Researcher: The target is thiol reductase thioredoxin from Niallia: MKLVKFYQPSCIPCQSVENYLQDKGIIYDSVNVHESPGIASEYGVLGTPVTILLNNAGIEIQRSIGYRPEELEEMITHL

The starting nanobody, numbered sequentially, is: QVQLQESGGGSVQAGGSLKLSCAASGRLDSNYAMGWFRQAPGQDREFVATIAWSGTAYYADSVKGRFTISRDNAKNTGYLQMNSLKPEDTAVYYCAAFRIDSDGGYVSGDYWGQGTQVTVSS

A model of the two together, with the target as the first chain:
């Protein structure tokens, strides 16, 4: 199980997601949608932040759109 | 204040089709993406599909090729066409609308419907 956070610079709710995950000590990958728009498009990321839980085969299990700490809390239980 | 109302749920045999609708009571402007999620008993809520105002759509791997999301912006209505249904698709399906600000950030104030039951018999 792996978390990927899609973000952009100067995004207040993106910072909220980052603060939440760092406070919980979670290891996650980050994708800057401005630097990697092709990756964002591949995952259907229409805005930021979006946090996606992937299984070991790289298949999406869940996503949380925006800053939703209740959803993030649930997602990290799978790591 | 916007309210979302799902309709079109029901019971079908495996291999069947259903079309869900999501009507918004207020106007959704071009800042809103729409999405469908589902939750089966004893499972976490699962992402199904999302669609931008422009009509660009994205699907969860579990439904690609079988489901089609669409929206009619003039009617403030979203749709989910579900083909080749499987028992694993049995769930309550929720419609949602998510606001994206001018910088591309999601903001609070998203809207959710109350859900519609889809039951697929083997």
């Amino acid at each position: 199980m792996k978390l990927v956070k899609f973000y952009q610079p100067s995004c207040i709710p993106c910072q909220s997601v980052e603060n939440y995950l760092q406070d919980k000590g979670i290891i996650y990958d980050s994708v800057n949608v401005h630097e990697s728009p092709g990756i964002a498009s591949e995952y259907g990321v229409l805005g930021t932040p979006v946090t996606i839980l992937l299984n070991n085969a790289g298949i999406e299990i869940q996503r949380s759109i925006g800053y939703r700490p209740e959803e993030l809390e649930e997602m990290i239980t799978h790591l | 204040q916007v309210q979302l109302q799902e309709s079109g749920g029901g019971s079908v045999q495996a291999g069947g089709s259903l079309k869900l609708s999501c009507a918004a009571s207020g106007r959704l402007d071009s800042n809103y993406a729409m999405g469908w999620f589902r939750q089966a008993p004893g499972q976490d809520r699962e992402f199904v599909a999302t669609i931008a105002w422009s009509g660009t759509a994205y699907y969860a791997d579990s439904v690609k090729g079988r489901f089609t999301i669409s929206r009619d912006n003039a009617k403030n209505t979203g749709y989910l066409q579900m083909n080749s249904l499987k028992p694993e698709d049995t769930a309550v399906y929720y419609c949602a609308a998510f606001r994206i600000d001018s910088d591309g950030g999601y903001v609070s104030g998203d809207y959710w419907g109350q859900g519609t039951q889809v039951t697929v018999s083997s």

Modeller: All structures and binding effects here are computed predictions, not experimental measurements.

Researcher: The first round puts isoleucine in place of Phe98 and tyrosine in place of both Gly109 and Asp110, in the binder's CDR3. What happens?

Modeller: Phe98 rests on target Ile65, Asp110 forms a salt bridge with target Arg68, and Gly109 has no steady partner. The combination is expected to hurt. No reliable pose emerges, so the cause is unclear.

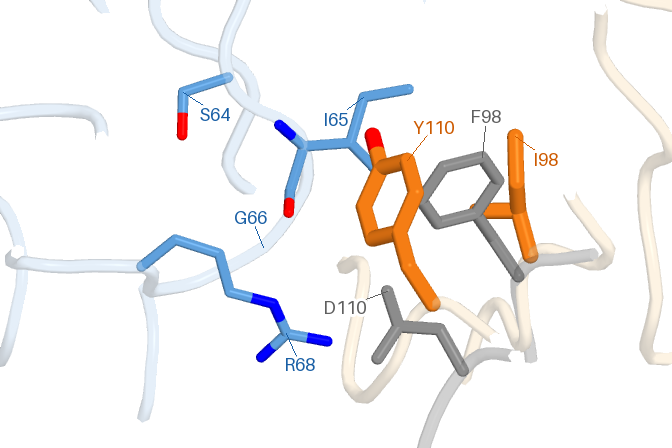
Tyrosine in place of Asp110 and isoleucine in place of Phe98, overlaid on the earlier pose, with old side chains gray, new ones orange, and target residues including Ile65 and Arg68 blue. The close-ups each come from a single predicted structure, whose polar contacts are dashed; the discussion ignores those that don't recur across predictions.

Researcher: What about threonine in place of Gly105, in CDR3?

Modeller: The glycine only grazes target Gln8 and Thr48. This change is expected to help greatly, and the variant becomes the parent sequence for further changes. Thr105 hydrogen-bonds to target Gln8 and lies against target Pro13, while the binder's Gly104 backbone also gains a bond to that glutamine. Threonine's hydroxyl and methyl groups probably suit this partly polar, partly nonpolar patch.

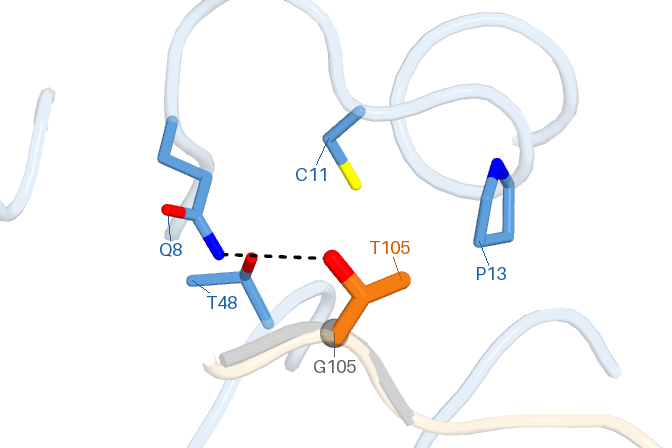
Threonine in place of Gly105, with target Gln8, Cys11, Pro13 and Thr48.

Researcher: And tyrosine in place of Ile51 in CDR2, with threonine in place of both Gly104 and Tyr106 in CDR3?

Modeller: Ile51 skims target Leu46. Gly104 and Tyr106 both bond backbone to backbone with target Thr48, and Tyr106 covers target Gly47, Thr48, Val50 and Ile65. These changes are expected to hurt badly. The pose shifts, those Thr48 bonds disappear, Thr106 meets target Cys11 instead, and Tyr51 has no lasting contact. Binder Asp103 and Thr105 also lose target Gln8, suggesting that the loop has slipped from its seat.

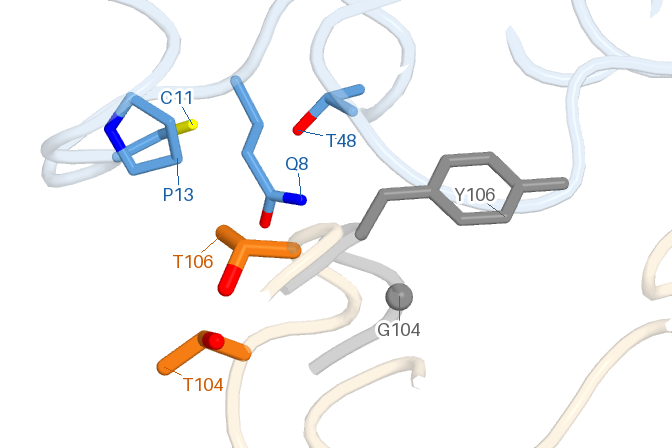
Threonine in place of Tyr106 and Gly104, with the old binder overlaid on the new pose near target Gln8, Cys11 and Thr48.

Researcher: How about tyrosine in place of Thr50 and proline in place of Thr56, both in CDR2, plus phenylalanine in place of Tyr106?

Modeller: Thr50 touches target Leu46, Thr56 has no regular partner, and Tyr106 covers the patch around target Val50. The set is expected to help and is carried forward. Tyr50 hydrogen-bonds to the target's Arg63 and the backbone of its Gly44 and Leu46, and reaches its Ile65. Phe106 keeps the old contacts and adds target Leu46, from which binder Ile100 eases away. Pro56 makes no steady contact. Tyr50's longer reach may contribute, but this round cannot separate the changes.

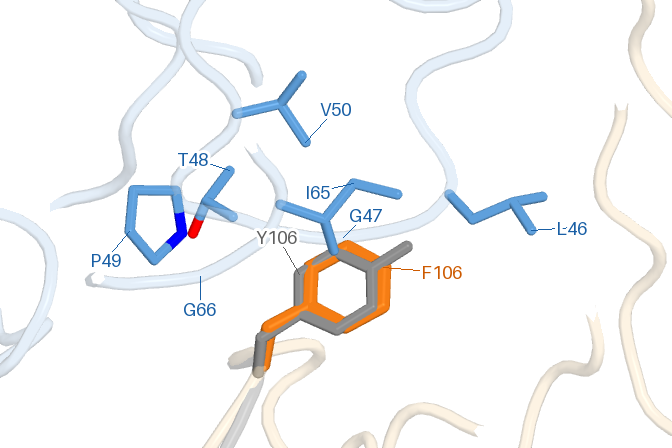
Phenylalanine in place of Tyr106, with target Leu46, Thr48, Val50 and Ile65.

Researcher: What does asparagine in place of Ile100 do in CDR3?

Modeller: Ile100 now only brushes target Leu46. The change is expected to hurt severely, and the binder cannot be placed with confidence. So faint a contact does not explain this; perhaps a nonpolar side chain supports the loop's shape.

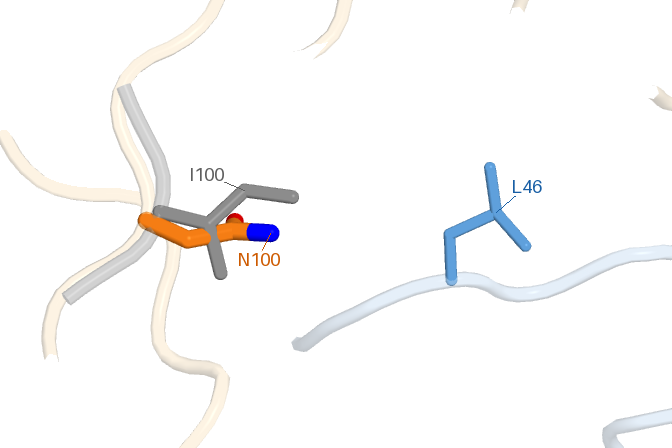
Asparagine in place of Ile100, with target Leu46.

Researcher: And arginine in place of Asp103, in the same loop?

Modeller: Asp103 bonds through its backbone to target Gln8. Arginine is expected to hurt a great deal, leaving no dependable pose. It could offer the same backbone bond, so its bulk or opposite charge may be responsible.

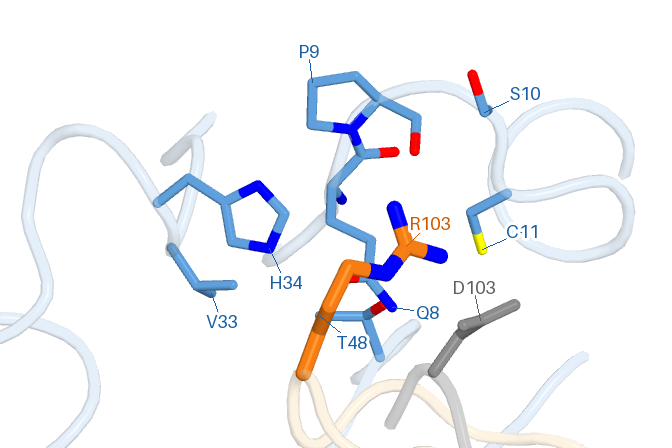
Arginine in place of Asp103, overlaid on the earlier pose near target Gln8, Pro9 and His34.

Researcher: Take phenylalanine in place of Tyr58 in CDR2, arginine in place of Thr105 and leucine in place of Asp110.

Modeller: Tyr58 lies against target Gly44 and Leu46, Thr105 engages target Gln8, Cys11 and Pro13, and Asp110 pairs with target Arg68. Together the changes are expected to hurt badly. The pose is uncertain. Losing threonine's close fit is a plausible cause, though it is not isolated here.

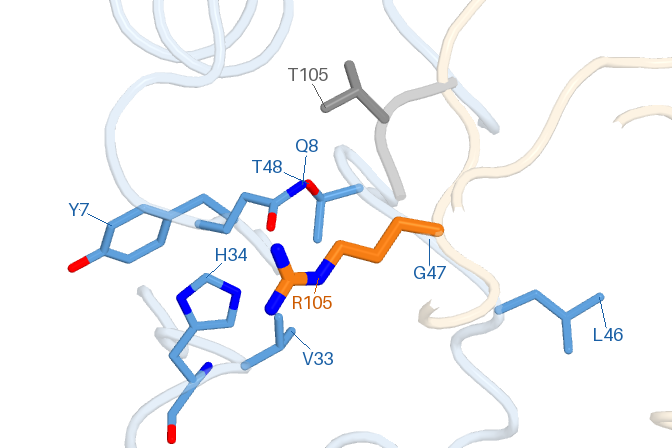
Arginine in place of Thr105, overlaid on the earlier pose near target Gln8, His34 and Thr48.

Researcher: What about aspartate in place of Asn31, in CDR1?

Modeller: Asn31 has no stable contact with the target. The change is expected to make little difference, so the parent sequence stays. Asp31 finds no partner either, probably because it lies outside the interface.

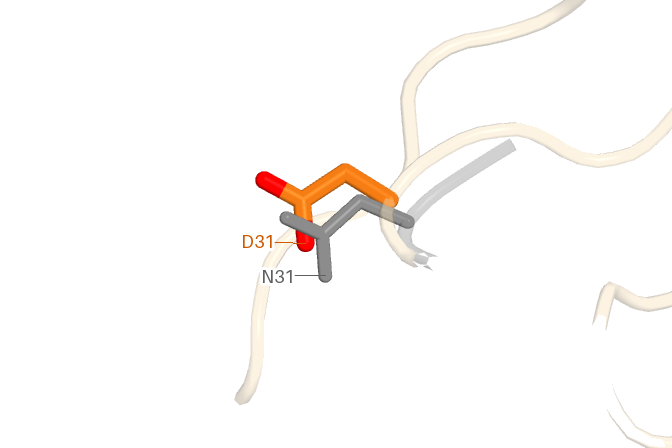
Aspartate in place of Asn31, with no target residue near enough to draw.

Researcher: And arginine in place of Ile100?

Modeller: Ile100 has just its glancing contact with target Leu46. Arginine is expected to hurt. It hydrogen-bonds to that leucine's backbone, but binder Gly104 loses its bond to target Gln8. The new bond may not repay a disturbance of the loop.

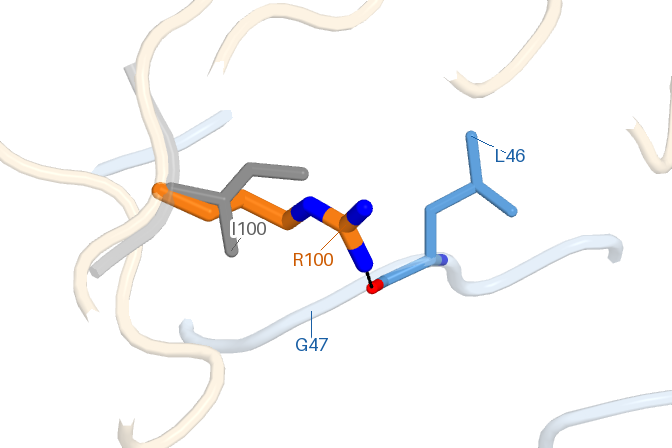
Arginine in place of Ile100, with target Leu46 and Gly47.

Researcher: What follows from alanine in place of Tyr58, leucine in place of Ile100 and histidine in place of Asp110?

Modeller: Tyr58 contacts target Gly44 and Leu46, Ile100 grazes that leucine, and Asp110 bridges to target Arg68. This combination is expected to help and becomes the parent sequence. His110 bonds to the backbone of target Ile65 and rests against both it and target Arg68. Ala58 keeps the tyrosine's partners, and Leu100 remains peripheral. Framework Phe37 gains contact with target Arg63, while binder Tyr50, Gly104 and Phe106 lose their links to target Arg63, Gln8 and Leu46, respectively. Histidine's fit may outweigh the salt bridge, but no single change can take the credit.

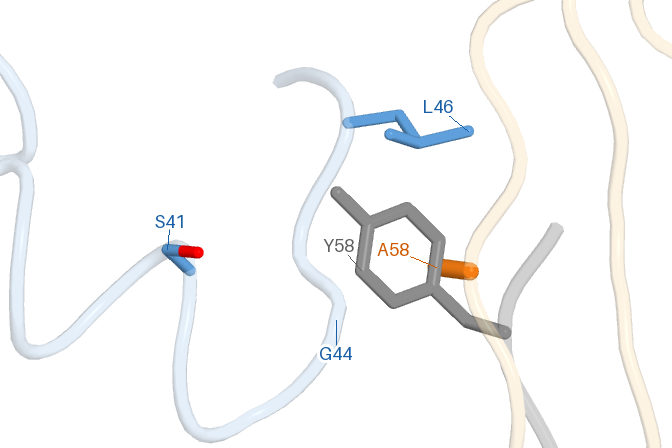
Alanine in place of Tyr58, with target Ser41, Gly44 and Leu46.

Researcher: Consider tryptophan in place of Pro56, threonine in place of Gly104 and glutamine in place of Phe106.

Modeller: Pro56 skims target Leu46, Gly104 and Phe106 bond to the backbone of target Thr48, and the ring covers target Val50 and Ile65. The trio is expected to hurt greatly, with no trustworthy pose. Polar glutamine probably suits that nonpolar patch poorly, and threonine may restrict the loop's turn.

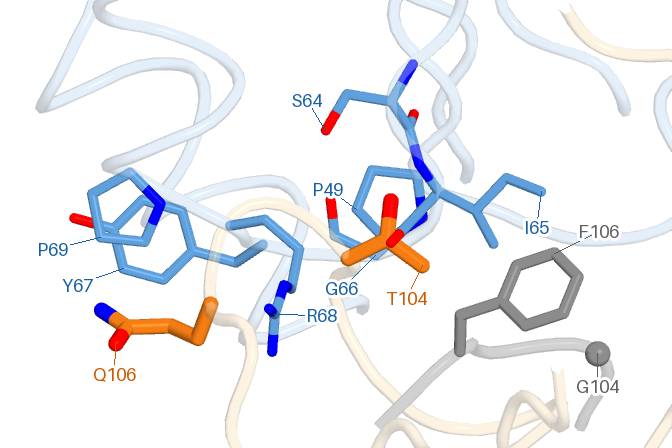
Glutamine in place of Phe106 and threonine in place of Gly104, overlaid on the earlier pose near target Pro49, Ile65 and Tyr67.

Researcher: And arginine in place of Tyr50, threonine in place of Pro56 and methionine in place of Phe106?

Modeller: Tyr50 bonds to the target backbone at Gly44 and Leu46, Pro56 brushes that leucine, and Phe106 spans target Gly47, Thr48, Val50 and Ile65. This round is expected to hurt severely. The binder's position is unresolved; removing both aromatic rings plausibly costs much of its packing.

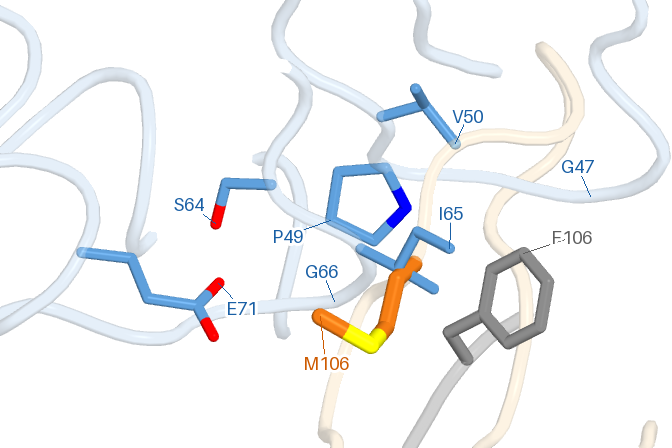
Methionine in place of Phe106, overlaid on the earlier pose near target Gly47, Val50 and Ile65.

Researcher: What about tyrosine in place of Phe106 alone?

Modeller: Phe106 occupies that same patch around target Val50. Restoring the hydroxyl is expected to hurt a great deal. Tyr106 keeps the backbone bond to target Thr48 but trades target Val50 for Gly66, and binder Phe37 loses target Arg63 and Ile65. In this parent sequence, the hydroxyl seems to keep the ring from settling against the valine.

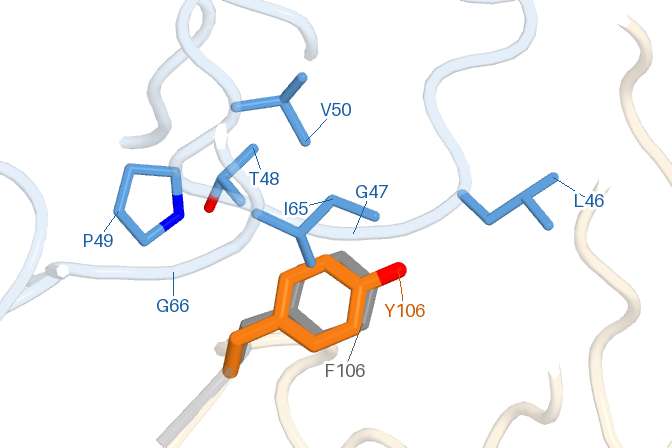
Tyrosine in place of Phe106, with target Thr48, Val50, Ile65 and Gly66.

Researcher: And threonine in place of Tyr50 alone?

Modeller: Tyr50 bonds to the target backbone and leans on target Leu46 and Ile65. Reverting it is expected to hurt badly. Thr50 scarcely reaches target Gly44 and Leu46, and binder Ala58 loses that leucine. Threonine also has a hydroxyl, but is apparently too short to deliver it.

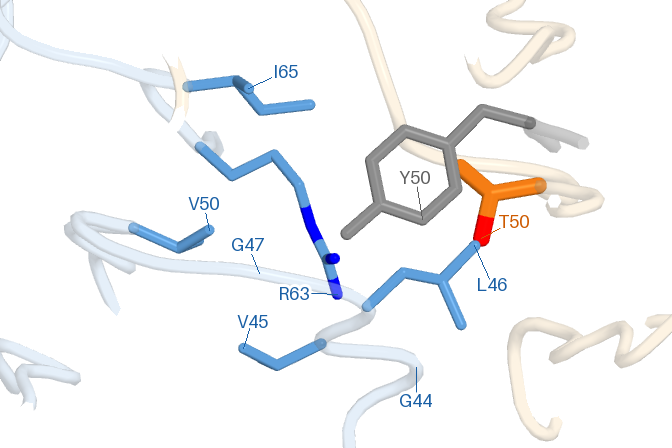
Threonine in place of Tyr50, with target Gly44, Leu46, Arg63 and Ile65.

Researcher: How does methionine in place of Phe98 fare?

Modeller: Phe98 sits against target Ile65. Methionine is expected to hurt, although it keeps that contact. Binder Phe47, Tyr50 and Gly104 gain interactions, but Phe37 loses target Arg63 and Ile65, and Ala58 loses target Leu46. These mixed shifts give no clear explanation; the rigid ring may organize neighboring side chains better.

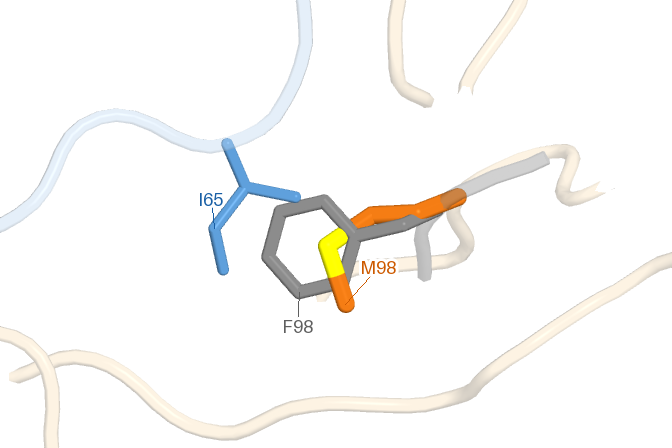
Methionine in place of Phe98, with target Ile65.

Researcher: What about leucine in place of Ala52 in CDR2, arginine in place of Gly104 and tyrosine in place of Phe106?

Modeller: Ala52 lightly touches target Leu46, while Gly104 and Phe106 hold target Thr48, with the ring on target Val50. These changes are expected to hurt greatly, and no convincing pose appears. The tyrosine is already unfavorable alone, so the others' effects are unknown.

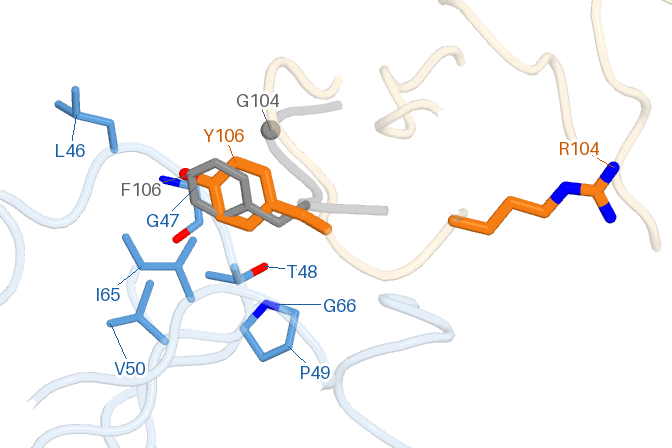
Tyrosine in place of Phe106 and arginine in place of Gly104, with target Leu46, Thr48, Val50 and Ile65.

Researcher: And tryptophan in place of Tyr50, threonine in place of Asp103 and aspartate in place of Phe106?

Modeller: Tyr50 bonds to target Gly44 and Leu46, Asp103 to target Gln8, and Phe106 covers target Val50 and Ile65. The set is expected to hurt severely. Without a reliable pose the cause is uncertain, but burying a charge on nonpolar surface is usually costly, and tryptophan lacks tyrosine's hydroxyl.

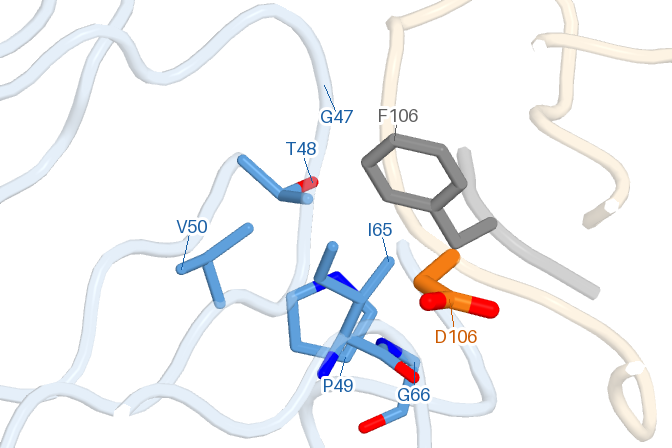
Aspartate in place of Phe106, overlaid on the earlier pose near target Thr48, Val50 and Ile65.

Researcher: Which design comes out best?

Modeller: The parent sequence from round ten is predicted to be far better than the start, with a confidently modelled interface. It carries Tyr50, Pro56, Ala58, Leu100, Thr105, Phe106 and His110: QVQLQESGGGSVQAGGSLKLSCAASGRLDSNYAMGWFRQAPGQDREFVAYIAWSGPAAYADSVKGRFTISRDNAKNTGYLQMNSLKPEDTAVYYCAAFRLDSDGTFVSGHYWGQGTQVTVSS

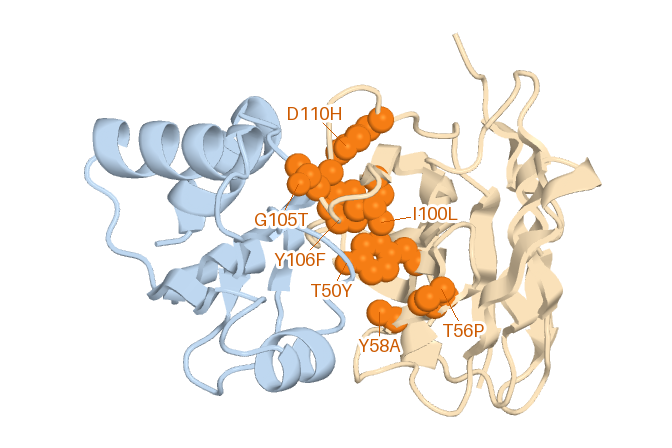
The whole final complex, with the target pale blue, the binder pale orange and side chains that differ from the start as orange spheres.

Researcher: What does this target want from a binder?

Modeller: The predictions favor phenylalanine at binder position 106, against target Val50 and Ile65; tyrosine at 50, long enough to hydrogen-bond to the target backbone at Gly44 and Leu46; and threonine at 105, between target Gln8 and Pro13. Single changes support each, as they do keeping binder Phe98 and Asp103. Binder Gly104, paired with target Thr48, is examined only in combinations, as are Ala58, Leu100 and His110. The framework completes the modelled interface, with Phe37 and Phe47 on target Arg63, and Asp44 bonding to target Gln62 and His78.

The predictions argue against polar residues at binder position 100, arginine at 103, a short side chain at 50, methionine at 98, and even an added hydroxyl at 106.